The target is UPF0102 protein GXX47_01370 from a Bacillota bacterium.

Target sequence: MAVNCRQRGDLYEEIAAGYLQGLGYEILARQYRTRRGEIDLVARDGDTIVFVEVKGRQAARFGLPQEAVDRRKQRRILHSAQHFLWSRGLFDWLCRFDVVVIYSTRSGGHQIEHIVGAFDAWS

Starting nanobody, numbered sequentially along the chain: QVQLVESGGGLVQAGGSLRLSCAASGRGFKILSMGWFRQAPGKERDIVAAIEWEGGSTYYADSVKGRFTISRDNAKNTVYLQMNSLKPEDTAVYYCNAGLFSRSTRLISSSWGQGTQVTVSS

In silico complex, binder last:
């Protein structure tokens, strides 16, 4: 049976959350939504709040260059991150933006690529 | 290093107005947001208002909506808080906050001003 896009995205987010938890991160929020955007996962890595974009890719593309998060998407993620920090009173933390790429295989396995600090707000 | 300099605090009667200013100076960072927080004696520091630096979107605490207006002048790296219809419960030290991005670390961190006292007499 085909899984709709939302159900597939939820699965990738569950896989990413489990991966991050295995690294020792604490998951603070999932599918954090604002009027201008959404953050797939918000996690804590020690003293740093990590805002995570989760992507799915076919396994055949593993090792190929990743597409950068486009600037409009980056701005929406930044907006939502600022809202999260403000609404939770988290104004003395360091923050970082990561990407977690889930590569699916036909055998049902997954490979994970974690890109720490995948984009910045400088440009 | 960034430095934030606040001004505009003072004593005002209930119903009055004040305008706070905060200018950011320094090098090696990009301003992502600026805002105002306040702390009354014996209370935690709470957000009052904040503004996205590039997009201009604003955030207000429910207690100040309709009375306070945040604005910015990007050319001067300055944020303003216009406070109208002031109430005794607005009495607090008001702190300027900037959310800053460092390209070298790819981290966002906060910087704070020294604070400016606002006292609203009944």
């Amino acid at each position: 049976m085909a899984v709709n896009c939302r159900q597939r995205g939820d699965l990738y987010e569950e896989i990413a959350a489990g991966y991050l938890q295995g690294l020792g991160y604490e998951i603070l929020a999932r599918q954090y939504r604002t009027r201008r955007g959404e953050i797939d996962l918000v996690a804590r890595d020690g003293d740093t709040i990590v805002f995570v974009e989760v992507k799915g890719r076919q396994a055949a593309r593993f090792g190929l260059p990743q597409e950068a998060v486009d600037r409009r998407k980056q701005r929406r993620i930044l907006h939502s991150a600022q809202h999260f920090l403000w609404s939770r009173g988290l104004f003395d933390w360091l923050c970082r933006f990561d990407v977690v790429v889930i590569y699916s295989t036909r055998s049902g396995g997954h490979q994970i690529e974690h890109i720490v600090g995948a984009f910045d707000a400088w440009s | 290093q960034v430095q934030l300099v606040e001004s505009g605090g003072g004593l005002v009667q209930a119903g009055g107005s004040l305008r706070l200013s905060c200018a950011a100076s320094g090098r090696g960072f990009k301003i992502l947001s600026m805002g105002w927080f306040r702390q009354a004696p014996g209370k935690e520091r709470d957000i009052v208002a904040a503004i996205e630096w590039e997009g201009g979107s604003t955030y207000y605490a429910d207690s100040v909506k309709g009375r306070f207006t945040i604005s910015r002048d990007n050319a001067k790296n300055t944020v303003y808080l216009q406070m109208n219809s002031l109430k005794p419960e607005d009495t607090a030290v008001y702190y300027c906050n900037a959310g800053l991005f460092s390209r070298s670390t790819r981290l966002i961190s906060s910087s704070w001003g020294q604070g400016t006292q606002v006292t609203v007499s009944s």

All structures and binding effects described here are model predictions, not experimental findings.

## Design 1: N97S and S109F

Per the model, the binder mutations N97S and S109F probably impair recognition of the target severely. Beforehand, these CDR3 residues only graze the target, N97 at F91 and S109 at W93. The mutant cannot be placed reliably, so contacts do not explain the loss. The starting nanobody remains the best design so far.

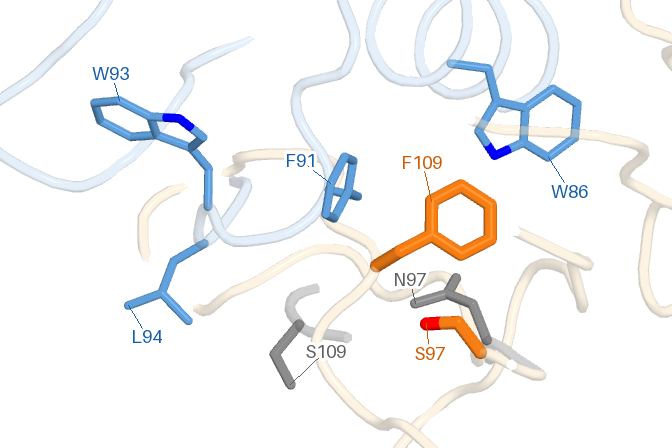
S109F and N97S, laid onto the earlier pose near target F91 and W93, with old side chains gray, new ones orange and target residues blue. Throughout, dashed lines are the polar contacts of just the one model drawn; the description keeps to bonds found in a majority of the models.

## Design 2: S102N and S110W

With S102N and S110W in CDR3, the predicted complex seems far more tightly bound. Position 102 stays clear of the target. Binder S110 merely brushes target F91, whereas W110 lies against L85, F91 and D92 and hydrogen-bonds to the backbone of W93. Covering this largely hydrophobic patch with an indole ring plausibly explains the gain, although the mutations are not tested separately. Both carry forward into the new best design so far.

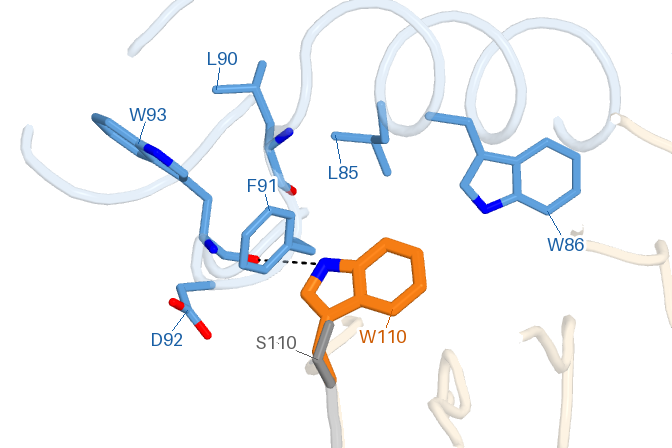
S110W beside target L85, F91, D92 and W93.

## Design 3: G55R and Y59I

With G55R and Y59I introduced into CDR2, predicted affinity falls sharply. Binder G55 skims target R36, but R55 presses against target R75, bringing like charges together. I59 still meets target W86, without the tyrosine's flat ring. Binder W110 also loses its bond to W93. Repulsion and poorer aromatic packing may both contribute, and neither mutation is kept.

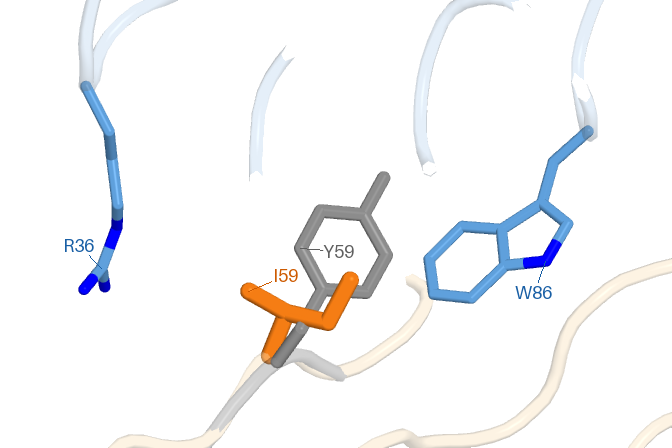
Y59I near target R36 and W86, with the old binder laid onto the new pose.

## Design 4: E52T and E54W

If the binder undergoes E52T and E54W, its complex is expected to form less readily. Binder E52 hydrogen-bonds to target H79; the shorter threonine gives this up and rests on W86. W54 reaches H79, where E54 had no lasting contact. The added ring apparently cannot replace the polar pairing, and both mutations are dropped.

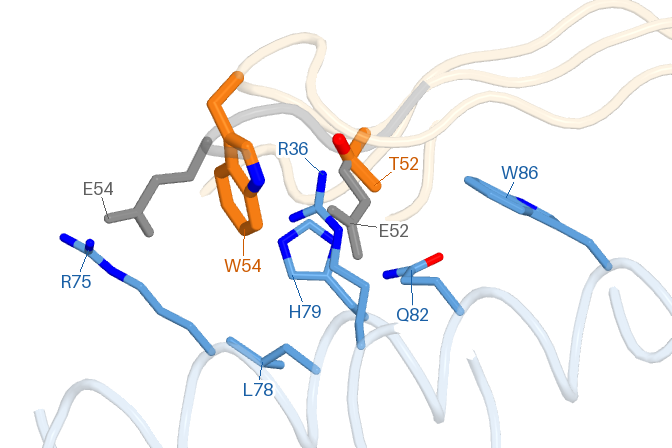
E52T and E54W near target H79 and W86.

## Design 5: R106Y and L107V

According to the model, R106Y and L107V probably weaken recognition. Binder Y106 still touches target G117 but lacks the arginine's hydrogen bond to its backbone. Next door, V107 contacts target L94 in place of the leucine's partner, R96. Either the lost bond or the shorter reach could be responsible. The best design so far is unchanged.

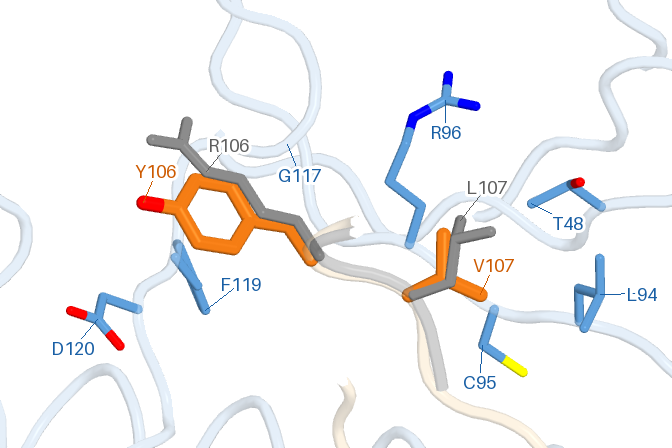
R106Y and L107V beside target L94, R96 and G117.

## Design 6: S57R and Y59A

With S57R and Y59A, the modelled complex seems much more loosely bound. Binder S57 sits lightly among target R36, H79 and H83, and arginine here puts a positive charge close to R36. A59 no longer reaches target W86, and binder E52 loses its bond to H79. Repulsion and lost packing probably outweigh a new salt bridge from binder E54 to target R71. The pair is discarded.

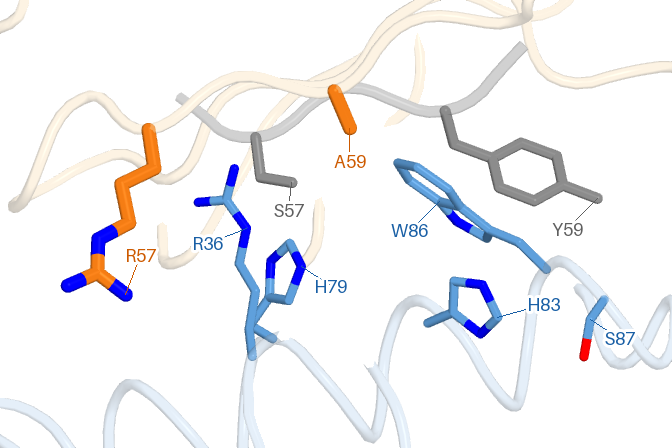
S57R and Y59A near target R36, H79, H83 and W86.

## Design 7: G55Q and R106N

Once G55Q and R106N are introduced, computed affinity drops steeply. Binder N106 preserves the arginine's contact and hydrogen bond with target G117, while Q55 runs up against target R75. The pose shifts, separating binder S33 from W86 and breaking the bond from binder E52 to H79. Since glutamine is neutral, bulk at position 55 may be a problem even without charge. Neither mutation is retained.

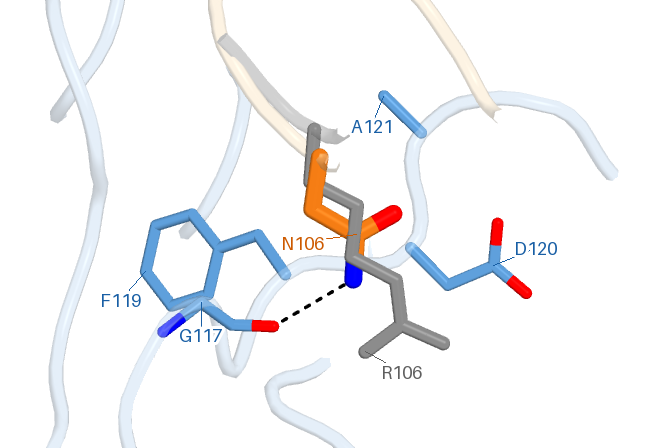
R106N beside target G117, F119 and D120.

## Design 8: G99L and I108M

If the binder takes on G99L and I108M, the complex is predicted to form more readily. Binder L99 lightly touches target Q82 and L85, which glycine did not reach. M108 keeps the isoleucine's backbone hydrogen bond with target C95 and its packing against C95 and F97, and extends to F51. Flexible methionine may fill this hydrophobic site better, though L99 could share the credit. Binder S33 also gains a hydrogen bond to Q82 as L32 loses one. This becomes the best design so far, with both mutations carried forward.

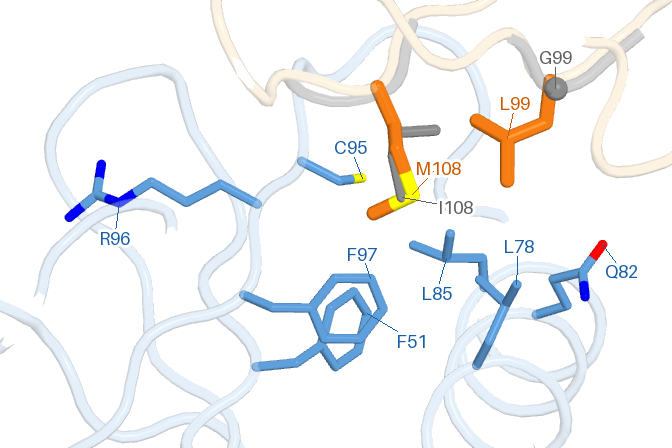
I108M and G99L among target F51, Q82, L85, C95 and F97.

## Design 9: R106G and W110T

Per the model, R106G and W110T probably do serious harm to recognition. Glycine gives up binder R106's contacts with target G117 and D120. T110 touches target F91 and bonds to its backbone, but leaves L85 and D92, which the tryptophan covered. The result fits design 2 in suggesting that position 110 needs a large side chain, though losing R106 may matter too. Both mutations are dropped.

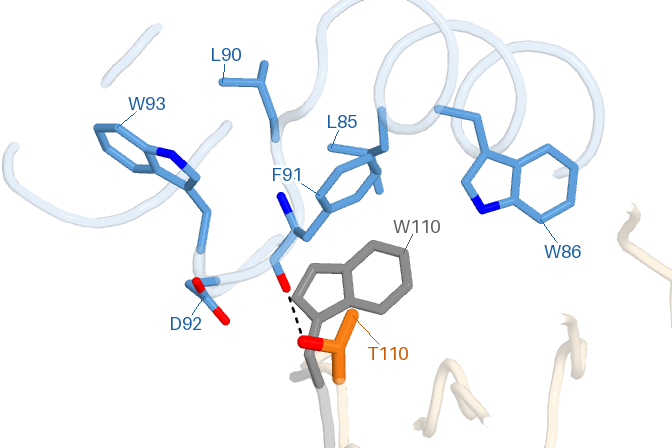
W110T beside target L85, F91 and D92.

## Design 10: G55F and R103K

With G55F and R103K, the predicted complex seems more loosely bound. Binder K103 stays against target W122 but loses the arginine's salt bridge to D120. F55 leans on target R75, as the other large residues here did, and binder L32 parts from target L78. Crowding at 55 is a plausible cause, though it is not isolated. The best design so far stands.

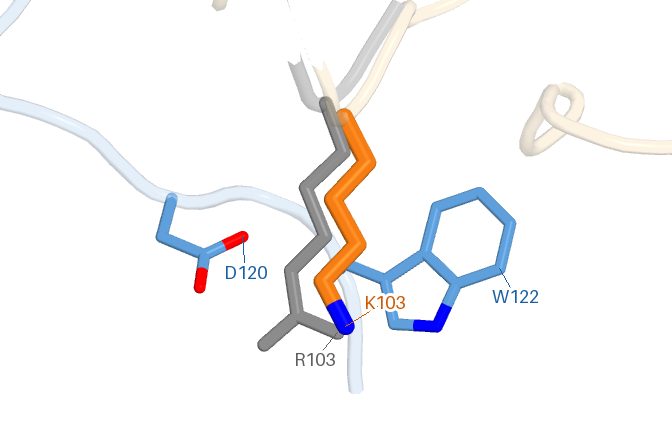
R103K near target D120 and W122.

## Design 11: F29D and E54T

With F29D and E54T introduced, predicted affinity holds about steady. Binder position 29, in CDR1, only grazes target W122 with either side chain, and position 54 stays off the target. Even exchanging a ring for a charge seems to matter little at this rim. With no gain, neither mutation is adopted.

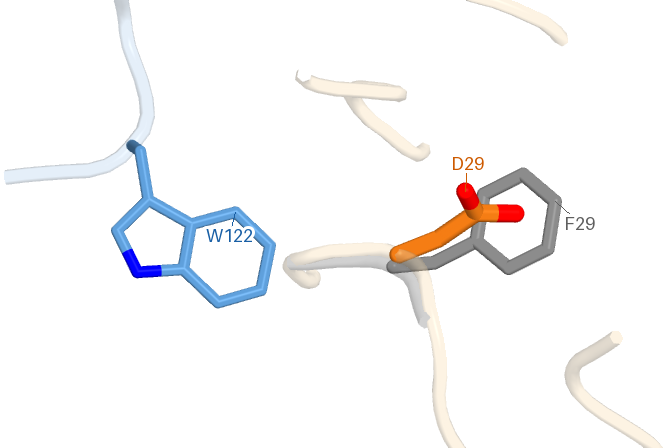
F29D near target W122.

## Design 12: F101S and R103S

If the binder undergoes F101S and R103S, the complex is expected to form about as readily. Binder F101 spans target D120, A121 and W122, while S101 meets only A121. S103 touches W122 but cannot make the salt bridge to D120. New contacts from binder L32 to A121 and R106 to the A118 backbone may compensate. The long side chains look dispensable, but the serines offer no advantage and are not kept.

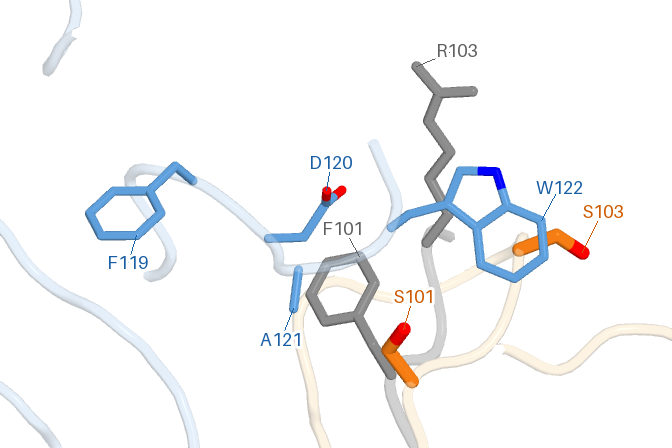
F101S and R103S beside target D120, A121 and W122.

## Design 13: F29I and G55A

The model suggests that F29I and G55A probably leave recognition intact. Binder I29 skims target W122 as phenylalanine did. A55, like glycine, just brushes target R36 and stops short of R75, so a methyl group seems to fit. Binder S57 switches its hydrogen bond from target H79 to R36. The best design so far stays the same.

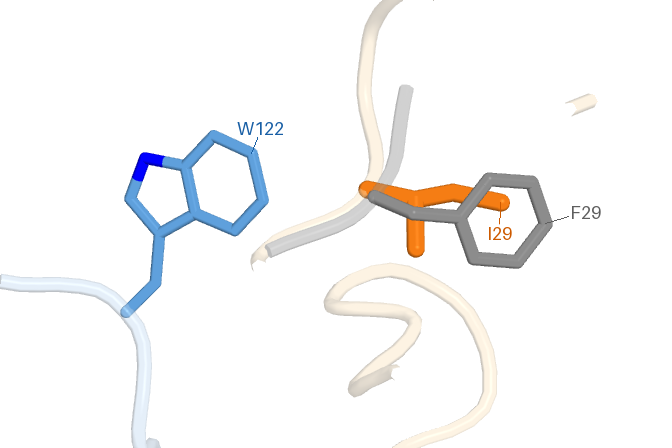
F29I near target W122.

## Design 14: E54Y and R103K

With E54Y and R103K, the modelled complex seems about as tightly bound. Binder Y54 is no more engaged than the glutamate. K103 loses the salt bridge and only grazes target D120 and S123, but binder R106 now pairs with D120, perhaps making up for it. This points toward G55F as the likelier liability in design 10. Neither mutation carries forward.

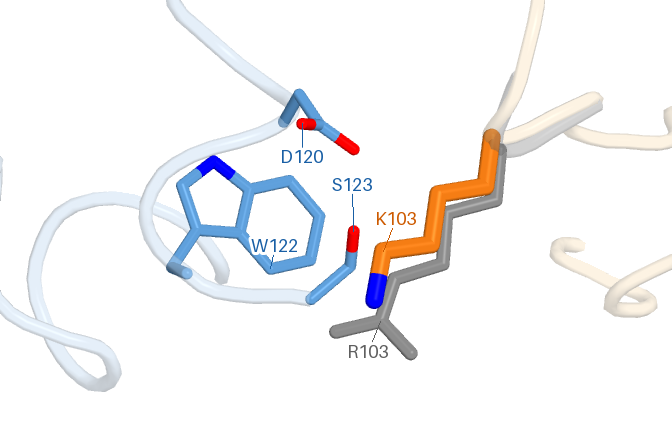
R103K near target D120, W122 and S123.

## Design 15: G55S and R103K

With G55S and R103K introduced, computed affinity falls. Binder S55 loses glycine's faint contact with target R36. K103 hardly reaches target D120, this time with no replacement salt bridge, and binder I47 leaves target F91. Alanine at 55 and lysine at 103 were each tolerated in other pairings, so the contacts give no clear cause. The pair is set aside.

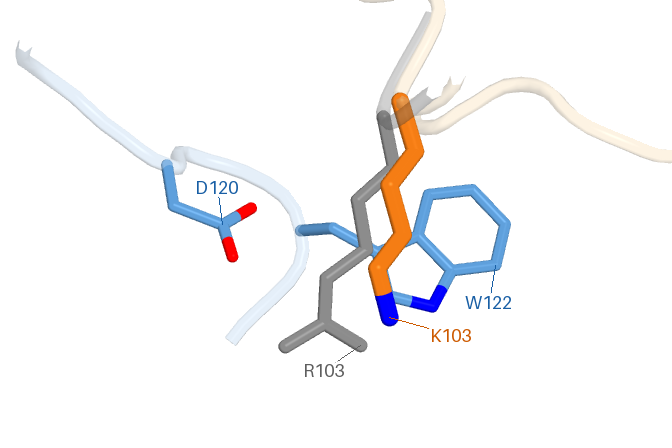
R103K near target D120 and W122.

## Design 16: S33V and E52S

If the binder receives S33V and E52S, the complex is predicted to form far less readily. Binder V33 sits against target Q82 and W86 but has no hydroxyl to bond with Q82. S52 loses the glutamate's bond to target H79 and only brushes Q82. Binder K30 also releases the target backbone at A121 and W122. The polar links to this helix appear important, and both mutations are dropped.

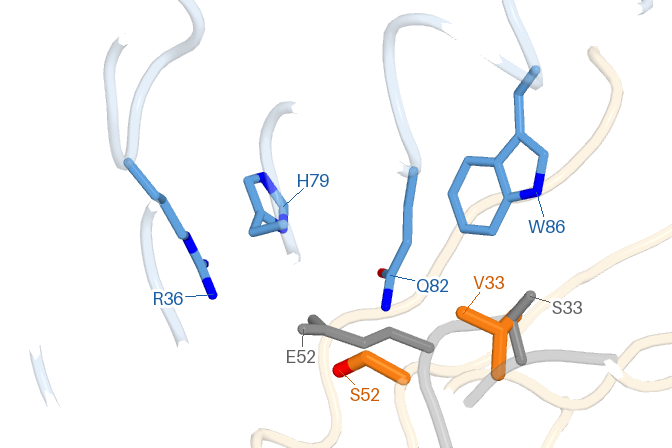
S33V and E52S near target H79, Q82 and W86.

## Design 17: S33V and Y59T

Per the model, S33V and Y59T probably impair recognition. Binder V33 touches target L78 and Q82, giving up serine's bond to Q82 and its contact with W86. T59 still meets target W86 but misses S87, which tyrosine reaches. Each replacement of Y59 has accompanied a predicted loss, suggesting that its ring matters, though it never changes alone. Neither mutation is kept.

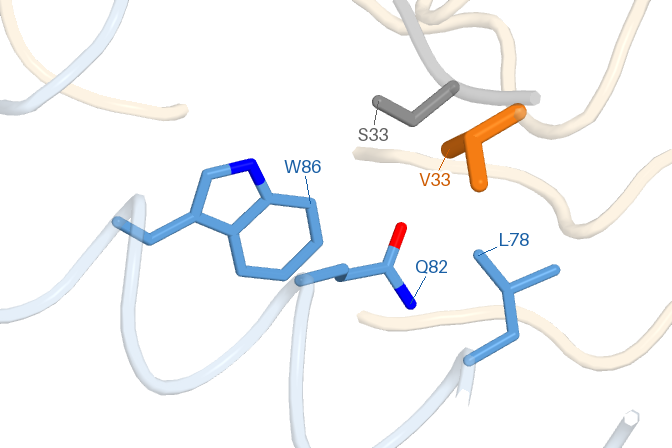
S33V among target L78, Q82 and W86.

## Design 18: S33G and M108Y

With S33G and M108Y, the predicted complex seems more loosely bound. Binder G33 bonds to target Q82 through its backbone but leaves W86. Y108 keeps methionine's links to target C95 and F97, trades F51 for L78 and A121, and hydrogen-bonds to the F119 backbone. The wider reach brings no net gain, perhaps because the contacts with F51 or W86 are worth more. Both mutations are dropped.

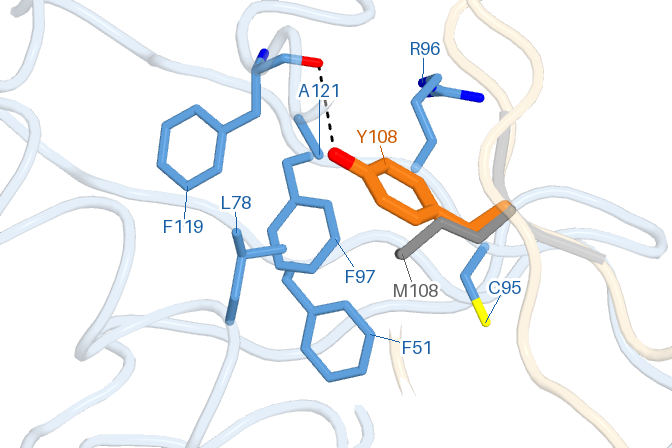
M108Y among target F51, L78, C95, F97, F119 and A121.

## What this target wants from a binder

The best design overall is design 8. It carries G99L, S102N, I108M and S110W, has a confidently modelled interface, and is predicted to bind far better than the starting nanobody.

Its sequence: QVQLVESGGGLVQAGGSLRLSCAASGRGFKILSMGWFRQAPGKERDIVAAIEWEGGSTYYADSVKGRFTISRDNAKNTVYLQMNSLKPEDTAVYYCNALLFNRSTRLMSWSWGQGTQVTVSS

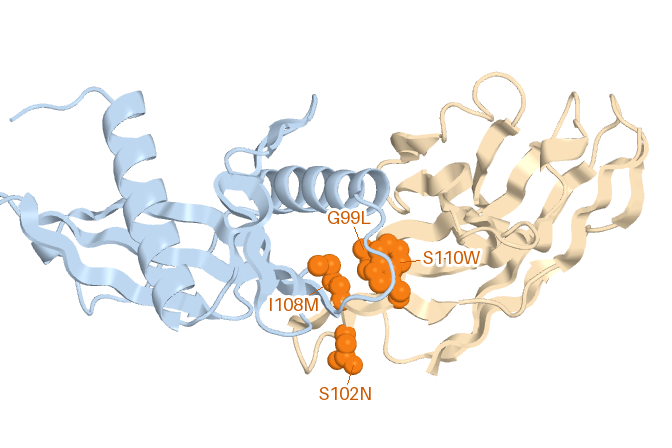
The whole final complex, with the target pale blue, the binder pale orange and the side chains that differ from the start as orange spheres.

The predictions favor hydrophobic coverage from CDR3: a large aromatic at binder position 110 over target L85 and F91, and a flexible nonpolar residue at 108 reaching F51 and F97 while its backbone pairs with C95. Leucine at 99 may help. Binder framework residues F37, I47 and W112 also cover target F91.

Along the target helix, they favor binder S33 bonding to Q82, E52 bonding to H79, a small polar residue at 57, and Y59 against W86. Near the target's C-terminus, binder K30 and R106 hold the backbone, and every replacement of R106 accompanies a predicted loss. Binder positions 29, 54, 101 and 103 look more forgiving.

The predictions disfavor anything larger than alanine at binder position 55, positive charge facing target R36 or R75, and changing N97 and S109 together. Because all mutations come in pairs, these single-position preferences remain inferences.